Mutating a nanobody against bleomycin resistance protein

The target is a bacterial bleomycin resistance protein: MNASRMNPILPVSDLPHVVAVLTSILGRRATFVDGERWAQFDLGGGRLALAAGGAAEDGPALAVKVSRLDATVARLRADGYRVGDTGRGPHERSATVTVDGATGWSVVLYEPLEP

The starting nanobody, numbered sequentially along its chain, is: QVQLQESGGGLVQAGGSLRLSCAASGSVSNFRLRGWYRQAPGKEREFVAGITIGGNALYADSVKGRFTISRDNAKNTVYLQMNSLKPEDTAVYYCAVVRIVRLYGGYLLDEDYAYWGQGTQVTVSS

The predicted pose of the binder on its target:
Amino acid sequence: MNASRMNPILPVSDLPHVVAVLTSILGRRATFVDGERWAQFDLGGGRLALAAGGAAEDGPALAVKVSRLDATVARLRADGYRVGDTGRGPHERSATVTVDGATGWSVVLYEPLEP
Amino acid sequence: QVQLQESGGGLVQAGGSLRLSCAASGSVSNFRLRGWYRQAPGKEREFVAGITIGGNALYADSVKGRFTISRDNAKNTVYLQMNSLKPEDTAVYYCAVVRIVRLYGGYLLDEDYAYWGQGTQVTVSS
Repeated sequence: MNASRMNPILPVSDLPHVVAVLTSILGRRATFVDGERWAQFDLGGGRLALAAGGAAEDGPALAVKVSRLDATVARLRADGYRVGDTGRGPHERSATVTVDGATGWSVVLYEPLEP
Repeated sequence: QVQLQESGGGLVQAGGSLRLSCAASGSVSNFRLRGWYRQAPGKEREFVAGITIGGNALYADSVKGRFTISRDNAKNTVYLQMNSLKPEDTAVYYCAVVRIVRLYGGYLLDEDYAYWGQGTQVTVSS
């Protein structure tokens, strides 16, 4: 199976407040909170990230973990979809898929690097 | 590739203290979180405490103020100091090294690729 996890990443302006609201709604505490800039929640196999500050400027995204990034990108391009250049961070490779340009969010495919 | 050796578990009275140790063999430089999870009988494994490579400590809310995570980089070891123990802290405690992905300047934990210790029993009697 190529895709193994979906991670909505939602920008927020006031991370402590949103974490408190979601904790109340979900009946579950954040899995972790990193300062006032990032938080993760897990519920029922679902995962949500909250981004604040500079991270929020990238806008909303759905980050999708894939095991075969290059093949997935090649297939999407062959099918006529717009996929940006493959990027590389210290722990992952990634590529952004333009799904609905009118609403201002994107799909970010990522493939974790082996240690 | 990475082997984790826990020590320091045991039986303790409520209100007591224990210190868990986790020594790692092999390179952990590509992992962003070293920490502890626990599992009580009939429950899912849950995060307890972790320390990022930058030295930031993260705690589950149920242990904040009572547990302290620390590290000794020269010994490649992390420690969990557990104070004011309660019967609900009774569990098998697992040392872990968890891969993380860094997107948008944040962290996505990747427990699908993690190394786990064999576990050490902590039992807190009332």

All structures and binding effects here are computed estimates that only experiments could confirm.

The first step combines Asn30 to Tyr, Arg99 to Glu and Asp112 to Tyr in the nanobody. Asn30 touches target Pro115, Arg99 meets target Pro112 and Glu114 near Lys65, and Asp112 forms salt bridges with target Arg5 and Lys65. Is the variant predicted to bind more tightly than the starting design? No, less tightly. It has no reliable modelled pose. Lost charge pairing may be responsible, though no single mutation can be blamed, and the start remains the working design.

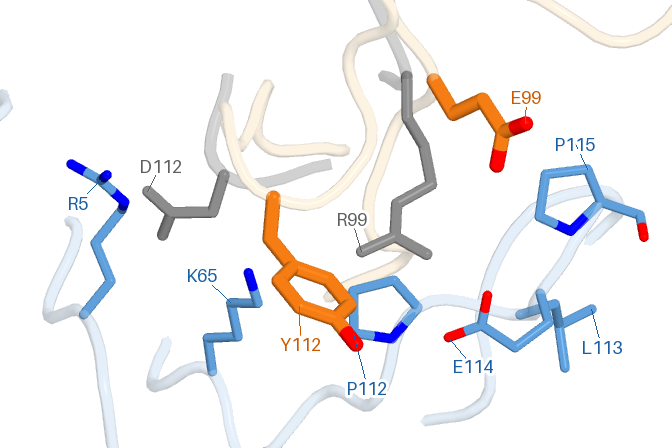
Arg99 to Glu and Asp112 to Tyr are overlaid on the earlier pose near target Arg5, Lys65 and Glu114, with old side chains gray, new ones orange and target residues blue. Each close-up shows one of several predicted models, with close polar atoms joined by dashes; only those that persist from model to model count as bonds in the text.

Next, Asp112 to Arg alone replaces that CDR3 partner of target Arg5 and Lys65. What is the predicted consequence for target engagement? Probably much weaker engagement, so Asp112 stays. No dependable pose emerges, plausibly because a positive side chain now faces two positive target residues.

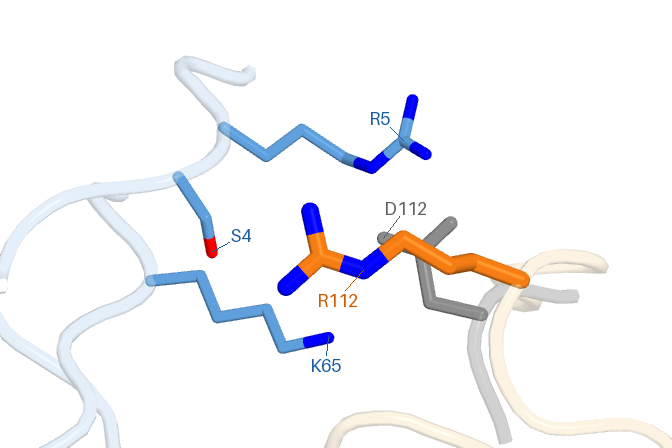
Asp112 to Arg is overlaid on the earlier pose beside target Arg5 and Lys65.

Tyr104 to Arg changes a CDR3 residue lying against target Ile9, Trp38, Asp58, Ala61 and Val108. Would you expect less or more avid binding? More avid, by prediction, and Arg104 enters the working design. It still touches Trp38, forms a salt bridge with Asp58 and hydrogen bonds to the target backbone at Asp58 and Gly59. A long, positive hydrogen bond donor seems to suit this acidic loop.

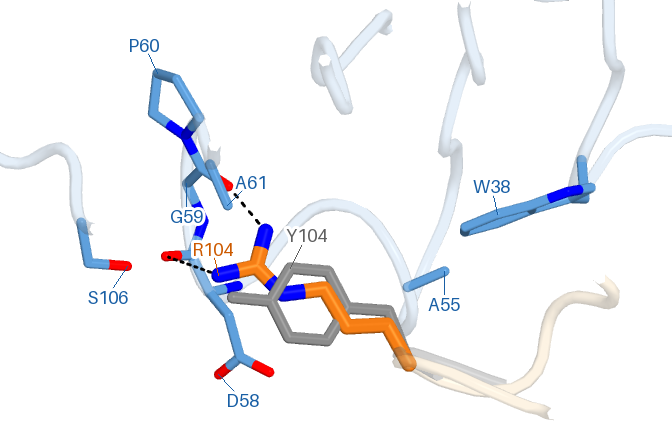
Tyr104 to Arg is shown with target Trp38, Asp58 and Gly59.

Tyr59 to Asp, Leu103 to Val and Leu108 to Ile come together. Tyr59 pairs backbones with target Val33, Leu103 touches target Glu92 and Tyr110, and Leu108 touches target Asn7 and Tyr110. Would they be expected to raise or lower binding relative to the working design? Lower it, most likely, and none is kept. Positions 59 and 108 retain their contacts, while Val103 trades Glu92 for target Val108. Shorter reach at 103 could matter, but the effects cannot be separated.

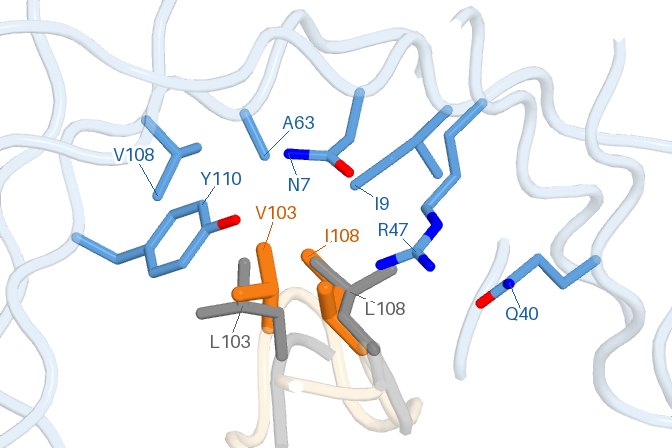
Leu103 to Val and Leu108 to Ile appear with target Asn7, Val108 and Tyr110.

Leu109 to Trp alters a CDR3 residue that rests on target Phe32 and hydrogen bonds through its backbone to target Arg47. How would you rate its predicted effect on binding? Very harmful, most likely, so Leu109 stays. The variant cannot be placed with confidence, and the bulky indole may simply not fit.

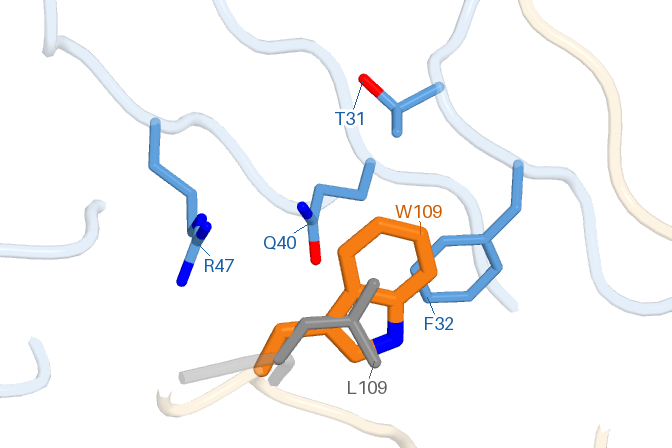
Leu109 to Trp is shown with target Phe32, Gln40 and Arg47.

Phe31 to Tyr adds a hydroxyl to a CDR1 ring that only grazes target Pro115. Is this variant predicted to bind more tightly than the working design? No, about as tightly, and it is not adopted. Tyr31 lies against target His91, Leu113 and Glu114. Elsewhere a hydrogen bond to target Gln40 appears and contacts with target Ala30 and Val33 disappear, so gains and losses may cancel.

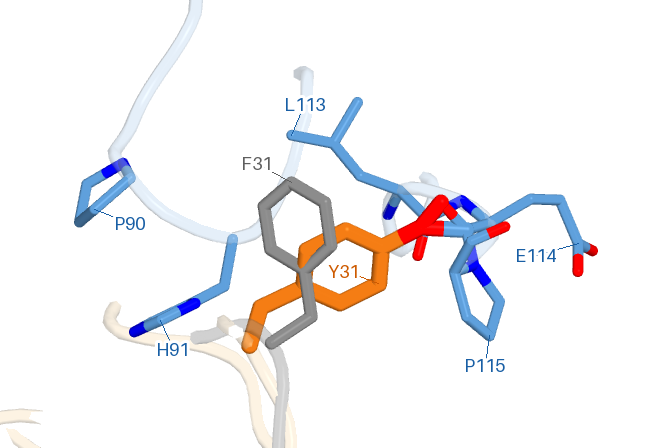
Phe31 to Tyr appears with target His91, Leu113, Glu114 and Pro115.

Gly106 to Met puts a side chain where CDR3 brushes target Trp38. What does this do to predicted engagement? It probably weakens it greatly, and Gly106 stays. No trustworthy pose results. The loop may need glycine's small size or its backbone freedom.

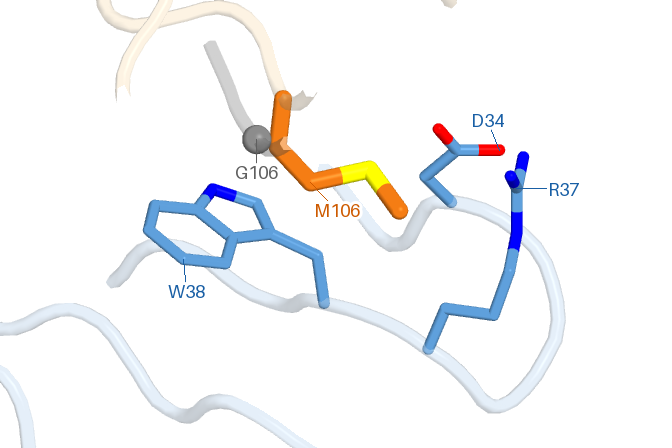
Gly106 to Met is shown near target Asp34, Arg37 and Trp38.

Arg34 to Met changes a nanobody CDR1 residue with no lasting target contact. Is binding predicted to be less or more avid? More avid, and Met34 is carried forward. It makes no steady contact either, but nanobody Ser29 and Arg99 gain hydrogen bonds to target Glu114, and nanobody Lys64 replaces Tyr59 in bonding to target Val33. The benefit may be indirect, perhaps through how the loops sit.

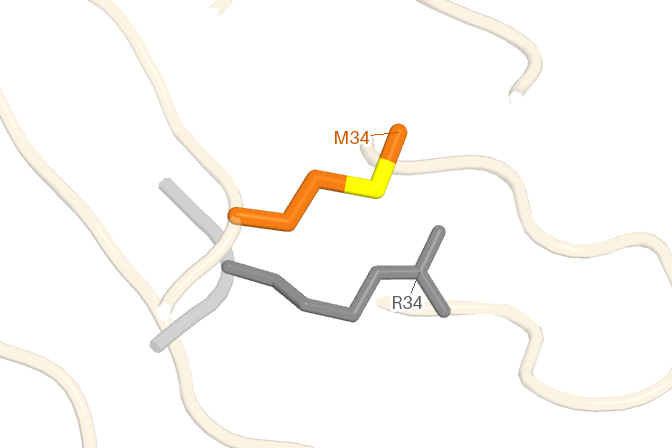
Arg34 to Met is shown with no target residue near enough to draw.

Asn56 to His changes a CDR2 residue that also lacks a steady partner. Would it be expected to raise or lower binding? Raise it, most likely, and His56 joins the working design. It hydrogen bonds to target Asp34, perhaps because the ring reaches further than the amide. Other nanobody residues gain contacts with target Ile9, Arg29 and Asp58.

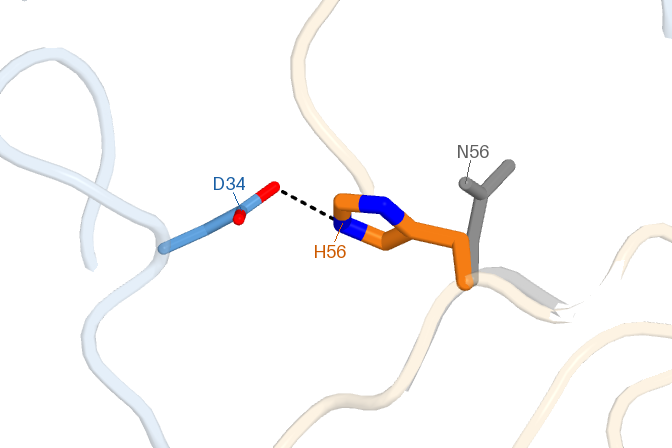
Asn56 to His appears beside target Asp34.

Ile100 to Asn, Arg102 to Asn and Arg104 to Val all fall in CDR3. Ile100 touches target His91, Arg102 meets target Pro90, His91 and Glu92, and Arg104 meets target Ile9, Ala55, Asp58 and Gly59. How does the combination rate for predicted binding? Very harmful, most likely, and it is dropped. No reliable pose is found. Lost packing and hydrogen bonds could both contribute, but this step cannot apportion the damage.

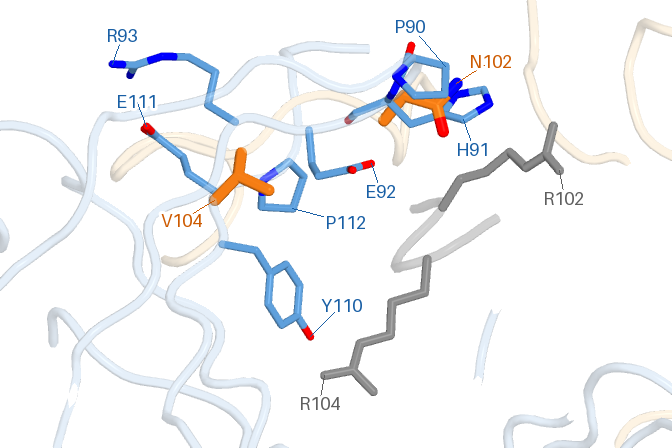
Arg102 to Asn and Arg104 to Val are overlaid on the earlier pose, with target Pro90, His91, Glu92 and Tyr110.

Arg102 to Lys keeps the charge of a residue lying against target Pro90 and His91, its backbone bonded to target Glu92. Is predicted binding tighter than the working design's? No, about as tight, and the working design is unchanged. Lys102 loses His91 but retains Pro90 and the Glu92 bond, which may explain the tolerance, since a backbone bond needs no particular side chain.

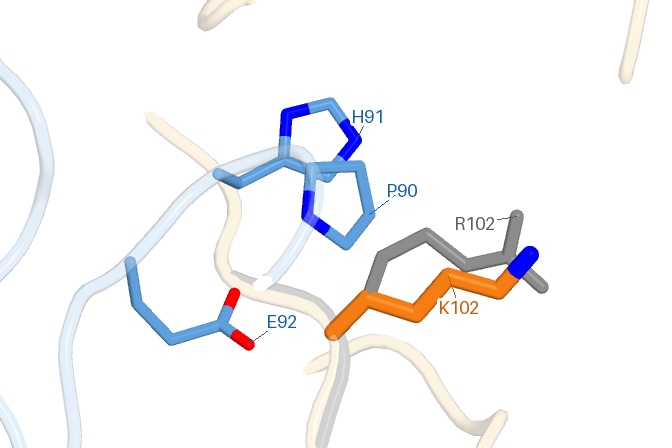
Arg102 to Lys is shown with target Pro90, His91 and Glu92.

Tyr107 to Lys replaces a CDR3 residue whose backbone hydrogen bonds to target Trp38. What would you predict for target engagement? Probably much weaker engagement, so Tyr107 stays. Lys107 keeps that bond and gains a salt bridge with target Asp34, but lies close to target Arg37, and contacts with target Arg29, Ala55 and Arg47 are lost elsewhere. Repulsion or loss of the aromatic ring may outweigh the new pairing.

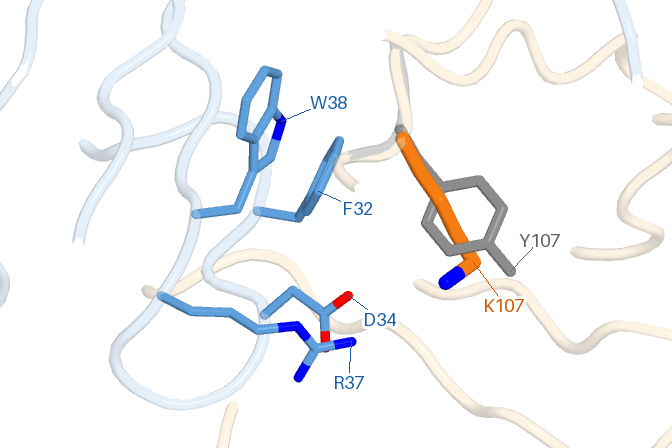
Tyr107 to Lys appears with target Asp34, Arg37 and Trp38.

Ile100 to Asn, now alone, changes the side chain resting on target His91. Should the variant bind less or more avidly? Far less avidly, by prediction, and Ile100 stays. The modelled pose is unreliable, but the result suggests that nonpolar bulk matters here. This mutation could account for the earlier triple's decline, though that does not clear its two companions.

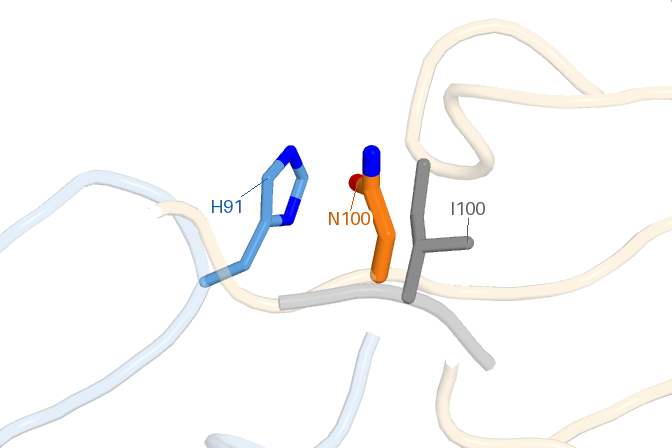
Ile100 to Asn is shown beside target His91.

Asn30 to Arg, Phe31 to Tyr and Arg102 to Lys make up the next step. Asn30 skims target His91, Phe31 now lies against target His91, Leu113 and Glu114, and Arg102 meets target Pro90, His91 and Glu92. Would they be expected to raise or lower binding? Raise it, most likely, and all three are kept. Tyr31 adds a hydrogen bond to target Arg88 and contact with Pro90, Lys102 gives up His91, and nanobody Arg104 gains a bond to target Ser106. Arg30 sits near the like-charged Arg88, which offers no obvious benefit. The other two mutations each looked neutral alone and Arg30 is untested alone, so the credit belongs to the combination.

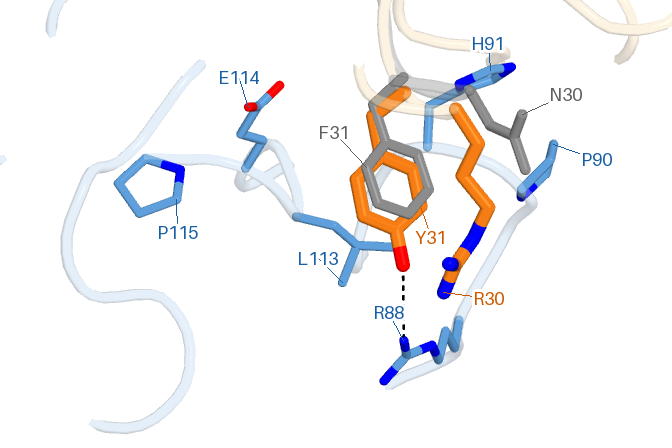
Asn30 to Arg and Phe31 to Tyr appear with target Arg88, Pro90, His91 and Glu114.

Leu103 to Arg puts a charge where CDR3 presses against target Glu92 and Tyr110. How would you rate it for predicted binding? Very harmful, most likely, and Leu103 stays. Arg103 touches target Trp38 instead of pairing with Glu92, and neighboring Arg104 loses its bonds to target Gly59 and Ser106. This largely nonpolar patch seems to accommodate a long, charged side chain poorly.

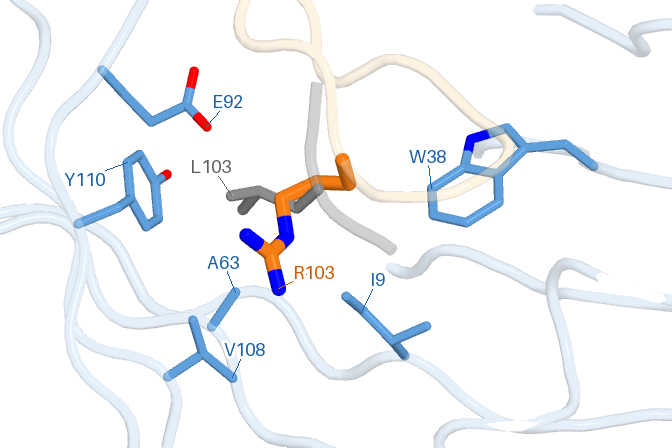
Leu103 to Arg is shown with target Trp38, Glu92, Val108 and Tyr110.

Tyr31 to Lys replaces the ring that bonds to target Arg88 and touches target Pro90, His91, Leu113 and Glu114. Is the variant predicted to bind more tightly than the working design? No, about as tightly, so Tyr31 stays. Lys31 still touches Leu113 and Glu114, and its backbone hydrogen bonds to His91. Neither the ring nor its Arg88 bond appears essential.

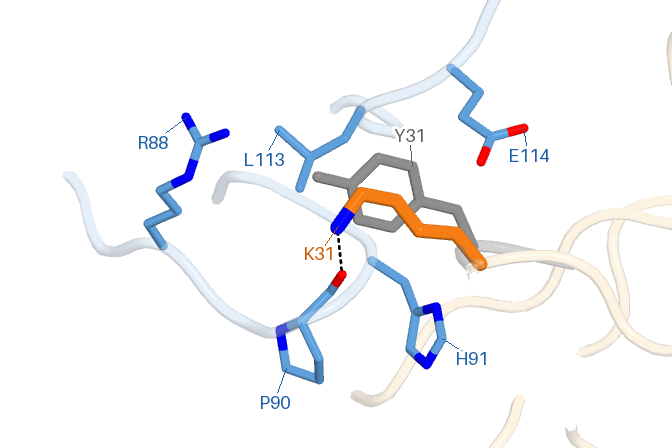
Tyr31 to Lys appears with target Arg88, His91, Leu113 and Glu114.

The best design overall, predicted to bind far better than the start, carries Asn30 to Arg, Phe31 to Tyr, Arg34 to Met, Asn56 to His, Arg102 to Lys and Tyr104 to Arg: QVQLQESGGGLVQAGGSLRLSCAASGSVSRYRLMGWYRQAPGKEREFVAGITIGGHALYADSVKGRFTISRDNAKNTVYLQMNSLKPEDTAVYYCAVVRIVKLRGGYLLDEDYAYWGQGTQVTVSS

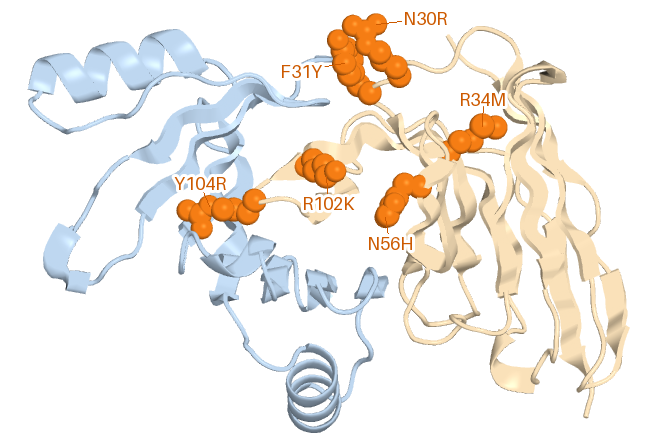
The final complex shows the target in pale blue, the nanobody in pale orange and the mutated side chains as orange spheres.

The predictions favor a binder whose CDR3 carries the interface and matches the target's local charges. That means Arg104 at the target's Asp58 loop and an acidic residue at 112 facing target Lys65. Nanobody Asp110 and Glu111 also form salt bridges, with target Lys65 and Arg47, though neither is varied. Among these charges, the predictions favor aliphatic Ile100, Leu103 and Leu109 against target His91, Tyr110 and Phe32 respectively, along with glycine at 106 and tyrosine at 107.

Outside CDR3, they favor His56 opposite target Asp34, Met34 despite its lack of steady contact, and Arg30 with Tyr31 in combination with CDR3's Lys102. Nanobody position 31 tolerates Phe, Tyr or Lys, and 102 accepts Arg or Lys. They disfavor positive side chains at 103, 107 and 112, a small polar one at 100, and added bulk at 106 or 109.